# Remodelling a minibinder against CipC

The binder covered a mostly helical face of the CipC protein from Mucoromycota, where alanine, leucine and aromatic side chains lay between charged residues. It was a 64-residue minibinder built on two helices.

Target sequence: MGHHDHHHHHSHHMNQWEQQHQQYHNTPPQHHQSHLSHELIAGAASFAAVRAYEEKCKREGRPNNHAFAKELLAGFAAAEADKLIETKGLDFLDRQKARHHAQQQVHQYYEHEYERR

Starting binder: QERPLTGAEEARHARIAREVAEKYTKRWRKIVAEEGGTMSDAELSEAFDKLLDEAMDELYAKIN

A model of the two together, with the target as the first chain:
Amino acid sequence: MGHHDHHHHHSHHMNQWEQQHQQYHNTPPQHHQSHLSHELIAGAASFAAVRAYEEKCKREGRPNNHAFAKELLAGFAAAEADKLIETKGLDFLDRQKARHHAQQQVHQYYEHEYERR
Amino acid sequence: QERPLTGAEEARHARIAREVAEKYTKRWRKIVAEEGGTMSDAELSEAFDKLLDEAMDELYAKIN
């Protein structure tokens, strides 16, 4: 009967994004668009941006202000999606969708986190 | 002691965050376009982290 605390407390979005981030990095670049979708790229970008920001807040003792994070990280996640497309050498047909989806996912993550509190 | 932000303060912070985000996403896109094909994943992650640090520093400096 181990701990009944919230050891399954972390966000379902964050779990999905982490899986998408690992799937992205495990996909070799020799298959341009066939293995990568705008949804996979958006999730990988959202994980990278949010994880980086929140880890820095913890390490540096900076406040995690969700209003700031929402606006800053939506832009960073969109730019991260661009990076992920470019570094795999993809002929990107859905780049705008990946950027927009990454922005939306970050906004929704911080809005859901705020509402849960 | 814990005073919530007013609506005007929240709007100002959101505007600053959008401005900083736009500035640093332009810088990041330029780096990726010009150097991204020659950088390893580790080098790109380091460059991303550095830009994020700079963006966070600028945010906190501007909201005083």

All structures and binding effects here were computed rather than measured, and they may be mistaken. Each design added replacements to the parent sequence, meaning the best binder up to that point.

## R18H+L44G+D49W+D53N

The R18H+L44G+D49W+D53N combination was predicted to be roughly neutral for affinity, so the parent sequence stayed. His18 gained a hydrogen bond to the target's Glu71, and Trp49 packed against target Ala52, Lys56 and Arg59. Asn53 traded a salt bridge with target Lys56 for a hydrogen bond, while Gly44, like the leucine before it, only grazed the target. Gains and losses may have cancelled.

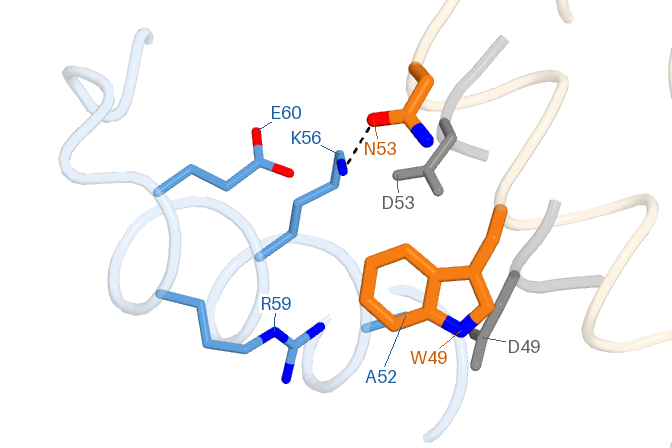
D53N and D49W near target Ala52, Lys56, Arg59 and Glu60, with old side chains gray, new ones orange and target residues blue. Throughout, dashed lines are the polar contacts of just the one model drawn; the text counts only contacts that most of the models share.

## A17L+R29M+D41E+M56R

The A17L+R29M+D41E+M56R binder was a far weaker predicted hit than the parent sequence. It could not be placed reliably on the target, so explanations rest on the old contacts. Methionine could not maintain Arg29's salt bridge to target Asp82, and Arg56 probably brought positive charge close to target Lys56 and Arg62.

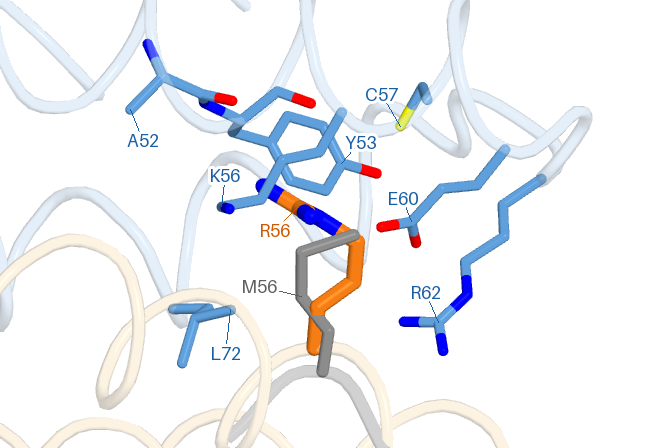
M56R overlaid on the parent's pose, near target Tyr53, Lys56 and Arg62.

## H13M+W28T+M56W

For H13M+W28T+M56W, the predicted outcome was a loss of affinity, and the binding geometry was uncertain. The binder's Trp28, on the first helix, had lain against target Ala79 and Lys83, a surface that threonine was probably too short to cover. Tryptophan may also have overfilled Met56's site on the second helix.

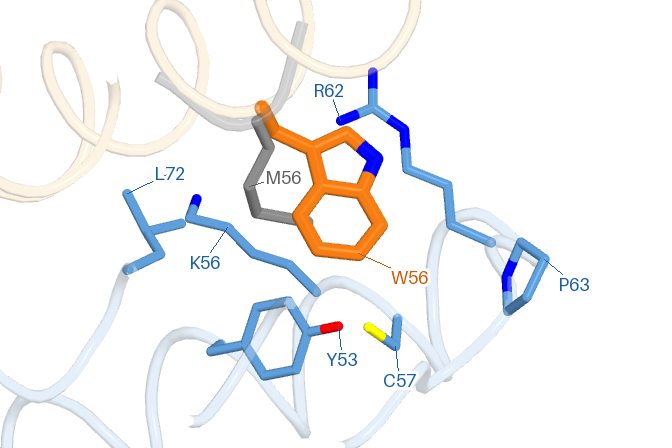
M56W overlaid on the parent's pose, near target Tyr53, Lys56 and Arg62.

## Y24W+L51E+A55Q+Y60F

The Y24W+L51E+A55Q+Y60F variant performed far worse than the parent sequence in the predictions, with no dependable complex. The binder's Ala55 had nestled against target Leu72 and Phe76, a greasy site that glutamine probably suited poorly. Phe60 also lacked tyrosine's hydroxyl for hydrogen bonding to the backbone of target Pro63.

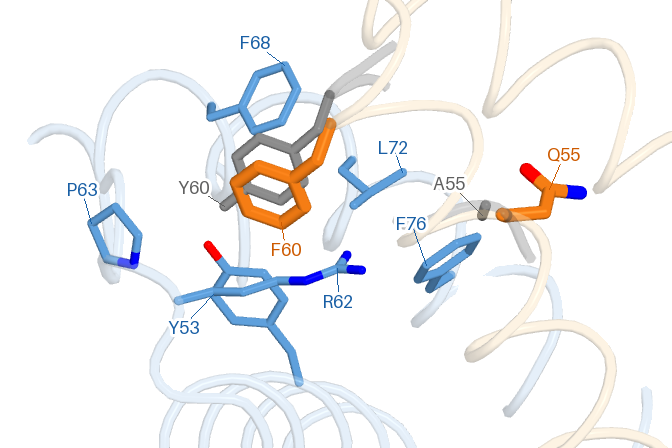
Y60F and A55Q near target Pro63, Phe68, Leu72 and Phe76.

## A14K+L52F+Y60L

The A14K+L52F+Y60L replacements greatly enhanced predicted affinity, and this design became the parent sequence. Compared with leucine, Phe52 left the target's Lys56 and reached its Leu72 and Leu73, while keeping its Ala52, Tyr53 and Phe76. Leu60 exchanged the backbone hydrogen bond for packing on target Phe68, and Lys14 made only glancing contact. Better hydrophobic burial may have outweighed the salt bridges lost to target Lys56 and Arg62, but no replacement was tested alone.

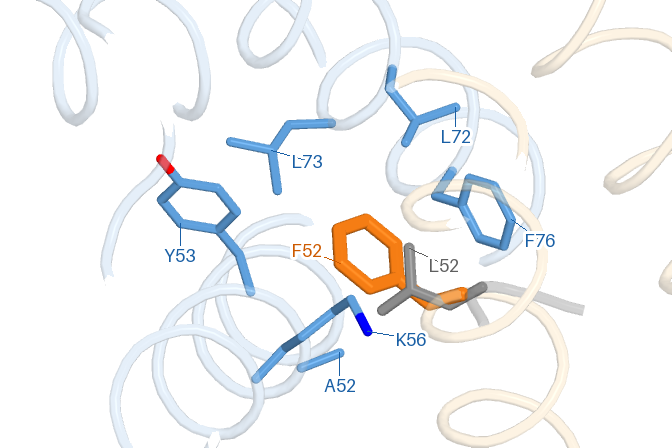
L52F among target Ala52, Tyr53, Leu72, Leu73 and Phe76.

## R18I+L51T+F52R+A55N

The R18I+L51T+F52R+A55N binder was a much weaker predicted hit than the new parent sequence and had no well-defined position. Arginine and asparagine put charged and polar groups where Phe52 and Ala55 had covered target Leu72 and Phe76, probably a costly burial. Ile18 also gave up a salt bridge to target Glu71.

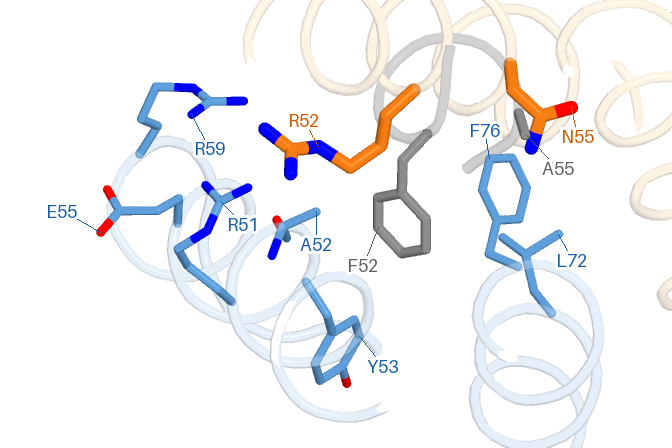
F52R and A55N overlaid on the parent's pose, near target Tyr53, Leu72 and Phe76.

## R18E+F52L+A55F+M56L

For R18E+F52L+A55F+M56L, the prediction was a large loss of affinity, without a trustworthy complex. Glu18 turned an attraction to target Glu71 into a likely repulsion, and Phe55 may have been too bulky for alanine's place against target Leu72 and Phe76. The leucines' effects could not be separated from these.

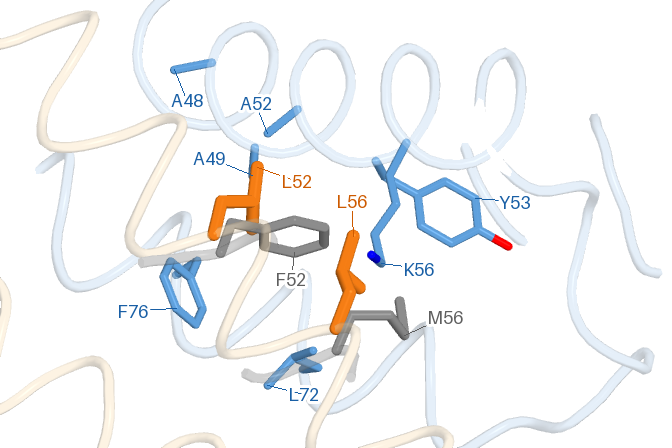
F52L and M56L overlaid on the parent's pose, near target Tyr53, Lys56 and Phe76.

## T25H+F52W+D53E

The modelled T25H+F52W+D53E variant fared far worse than the parent sequence, and its placement was unresolved. The binder's Thr25 and Phe52 had both packed on target Phe76, so enlarging both may have crowded it. Glu53 kept the charge that had paired with target Arg59 but changed its reach.

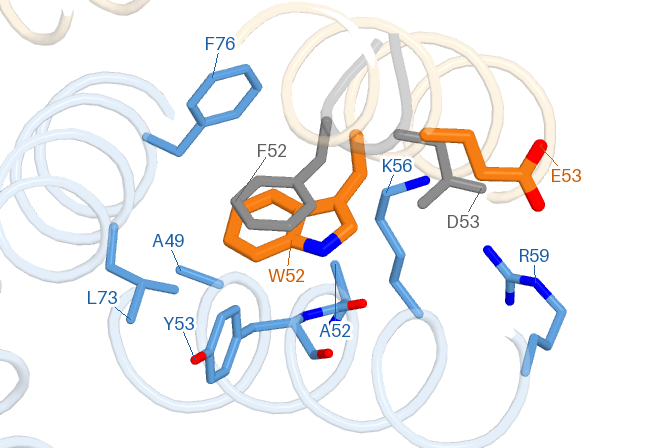
F52W and D53E overlaid on the parent's pose, near target Tyr53, Arg59 and Phe76.

## H13N+W28F+F52L

The H13N+W28F+F52L replacements enhanced predicted affinity and were carried into the parent sequence. Phe28 covered target Ala79 and Lys83 as tryptophan had, and Asn13, like histidine, only brushed target Phe68. The restored Leu52 gained target Ala49 and lost Leu72, while the binder's Lys14 now packed on target Glu71. These modest shifts did not clearly explain the gain, but leucine evidently remained compatible with position 52.

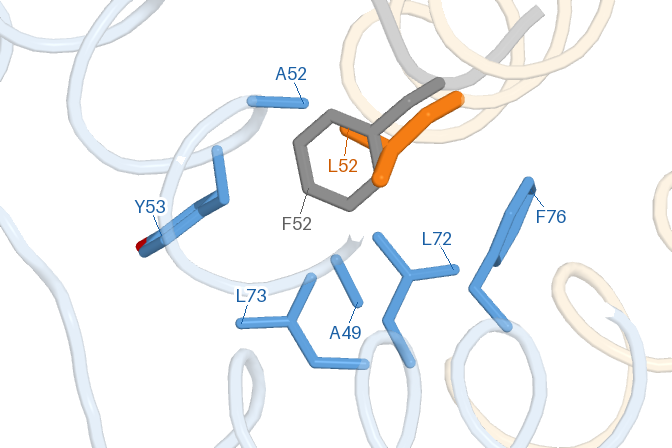
F52L among target Ala49, Ala52, Tyr53, Leu73 and Phe76.

## A21D+R29K+L51S

The A21D+R29K+L51S binder was a far weaker predicted hit than the parent sequence, with no credible docking. Aspartate put a charge where Ala21 had touched the target's hydrophobic Leu72. Lys29 stayed positive but may not have reproduced arginine's pairing with target Asp82. Leu51 had scarcely met the target, so serine may instead have weakened the binder's own fold.

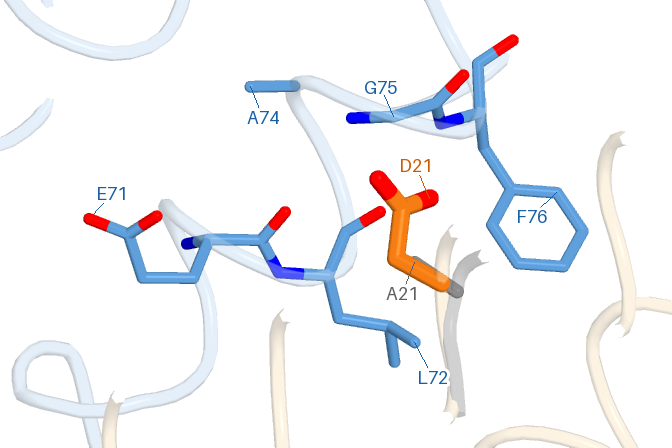
A21D overlaid on the parent's pose, near target Glu71, Leu72 and Gly75.

## F28I+L44P+L52A+M56Y

For F28I+L44P+L52A+M56Y, the computed outcome was a steep loss of affinity, and no binding mode was convincing. Alanine removed most of the Leu52 side chain that had spanned target Ala49, Tyr53, Leu73 and Phe76. Pro44 may also have disrupted the binder's second helix.

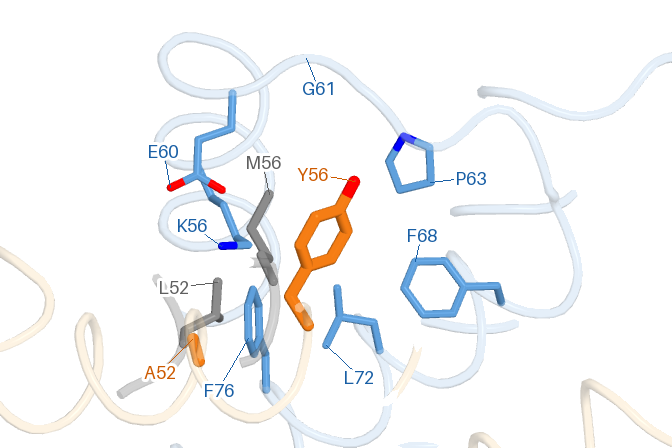
M56Y and L52A near target Lys56, Leu72 and Phe76.

## L5F+E10I+V20L+L60Y

The L5F+E10I+V20L+L60Y variant was predicted to outperform the parent sequence, and it took over that role. Phe5, in a binder loop, packed on target Phe68, whereas leucine had made no lasting contact. The restored Tyr60 left Phe68 but stayed against target Arg62. Ile10 and Leu20 had little or no target contact. The aromatic pairing plausibly helped, as may a new salt bridge from binder Asp41 to target Lys88.

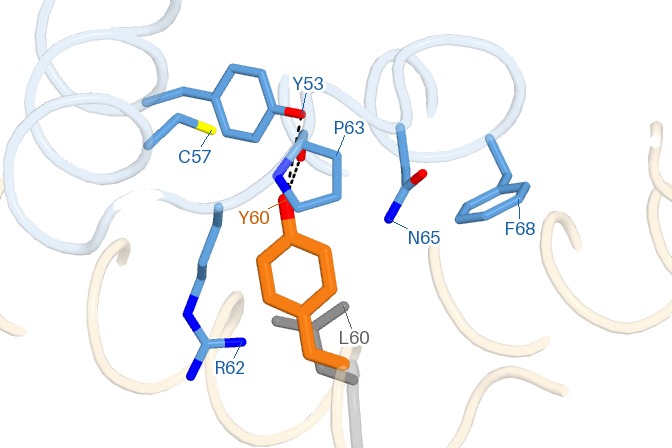
L60Y near target Arg62, Pro63 and Phe68.

## F5W+D49F+L51R+D57S

The F5W+D49F+L51R+D57S replacements sharply reduced predicted affinity and left the complex uncertain. Ser57 forfeited a salt bridge to target Lys56, and Trp5 may have fitted target Phe68 less well than phenylalanine. The binder's Asp49 and Leu51 had hardly touched the target, so contacts said little about their roles.

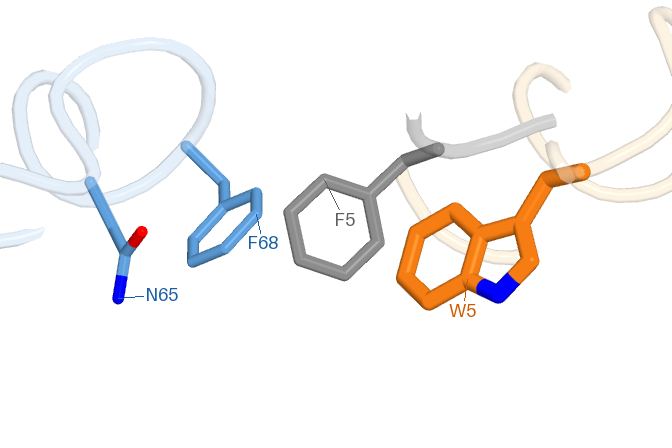
F5W overlaid on the parent's pose, near target Asn65 and Phe68.

## N13Y+F28W+L52M

The N13Y+F28W+L52M binder was a much weaker predicted hit than the parent sequence and could not be positioned with confidence. Tyrosine may have crowded Asn13's place against target Phe68, and flexible methionine may have filled Leu52's hydrophobic site less snugly. Trp28 had been accommodated in earlier parents, making it a less obvious cause.

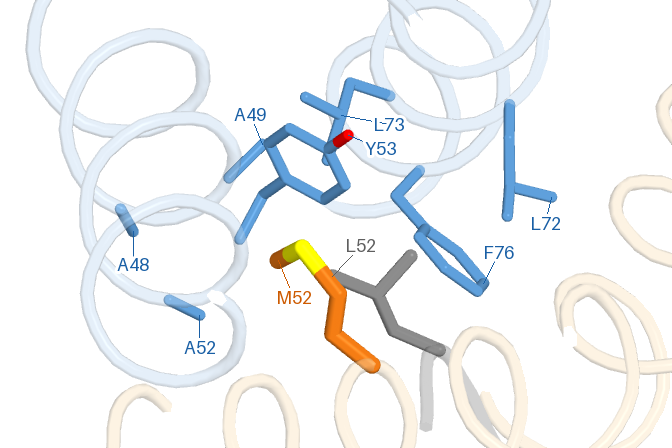
L52M near target Ala49, Ala52, Leu72, Leu73 and Phe76.

## A17Y+L44V+A55L

For A17Y+L44V+A55L, the prediction was a large loss of affinity, with no reliable geometry. The binder's Ala17 and Ala55 had both rested on target Leu72, one from each helix. Larger side chains probably held the helices away from it, even though leucine was chemically well matched.

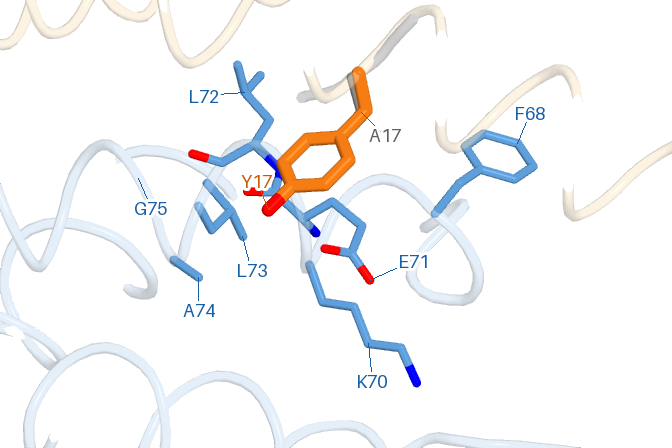
A17Y overlaid on the parent's pose, near target Phe68, Glu71 and Leu72.

## F5V+N13G+A17T

The F5V+N13G+A17T variant did far worse than the parent sequence in the modelling, and its placement was doubtful. Val5 and Gly13 cut back side chains that had covered target Phe68. Even threonine may have been too large for Ala17's spot against target Leu72.

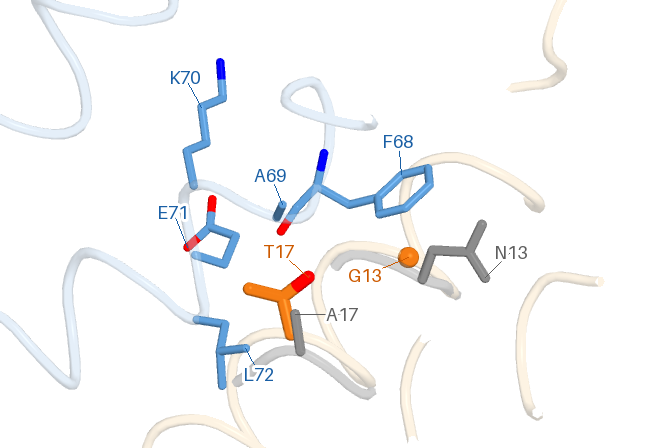
A17T and N13G overlaid on the parent's pose, near target Phe68, Glu71 and Leu72.

## R18F+R29Y+I63V

The R18F+R29Y+I63V replacements strongly reduced predicted affinity and gave no dependable complex. Aromatic rings displaced the arginines facing target Glu71 and Asp82, probably spoiling the charge match. Val63 also shortened a loop side chain that had packed on target Phe68.

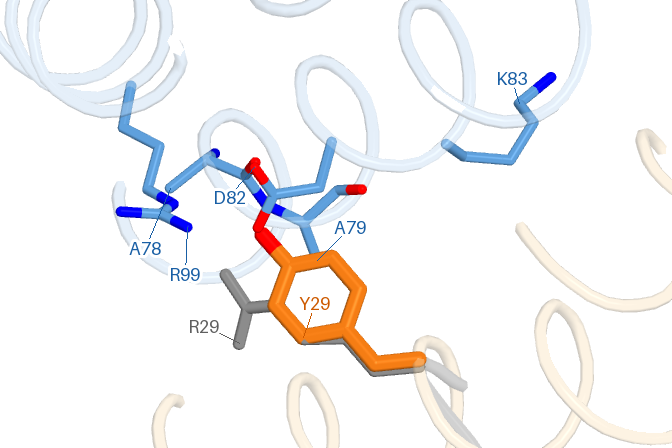
R29Y overlaid on the parent's pose, near target Ala79, Asp82 and Arg99.

## What CipC wants from a binder

The best design was the one produced by L5F+E10I+V20L+L60Y, with far better predicted binding than the start and a confidently modelled interface. Overall it carried L5F+E10I+H13N+A14K+V20L+W28F, with Leu52 and Tyr60 back as they began.

Final binder: QERPFTGAEIARNKRIARELAEKYTKRFRKIVAEEGGTMSDAELSEAFDKLLDEAMDELYAKIN

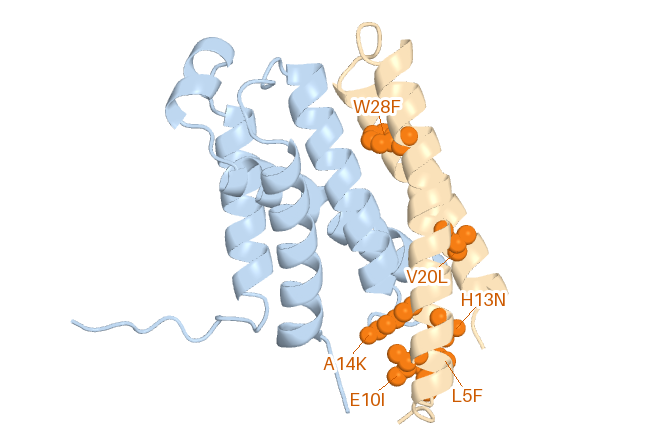
The final complex, with the target pale blue, the binder pale orange and side chains that differ from the start as orange spheres.

The predictions favored close hydrophobic packing around the target's Leu72, Leu73 and Phe76. On the binder, this meant leucine or phenylalanine at 52, aromatic Tyr24 and Phe48, and small alanines at 17, 21 and 55. They also favored covering target Phe68 with Phe5, Asn13, Lys14 and Ile63, keeping Met56 against target Tyr53 and Lys56, and placing an aromatic ring at 28 over target Ala79 and Lys83.

At the rim, the preferred designs matched charges: binder Arg29 with target Asp82, Asp41 with target Lys88, and Asp53 and Asp57 with target Lys56. The predictions argued against enlarging the interface alanines, burying charge in the hydrophobic centre, and replacing Arg29, Leu51 or Met56. Because every design changed several positions, these preferences remained inferences from combinations.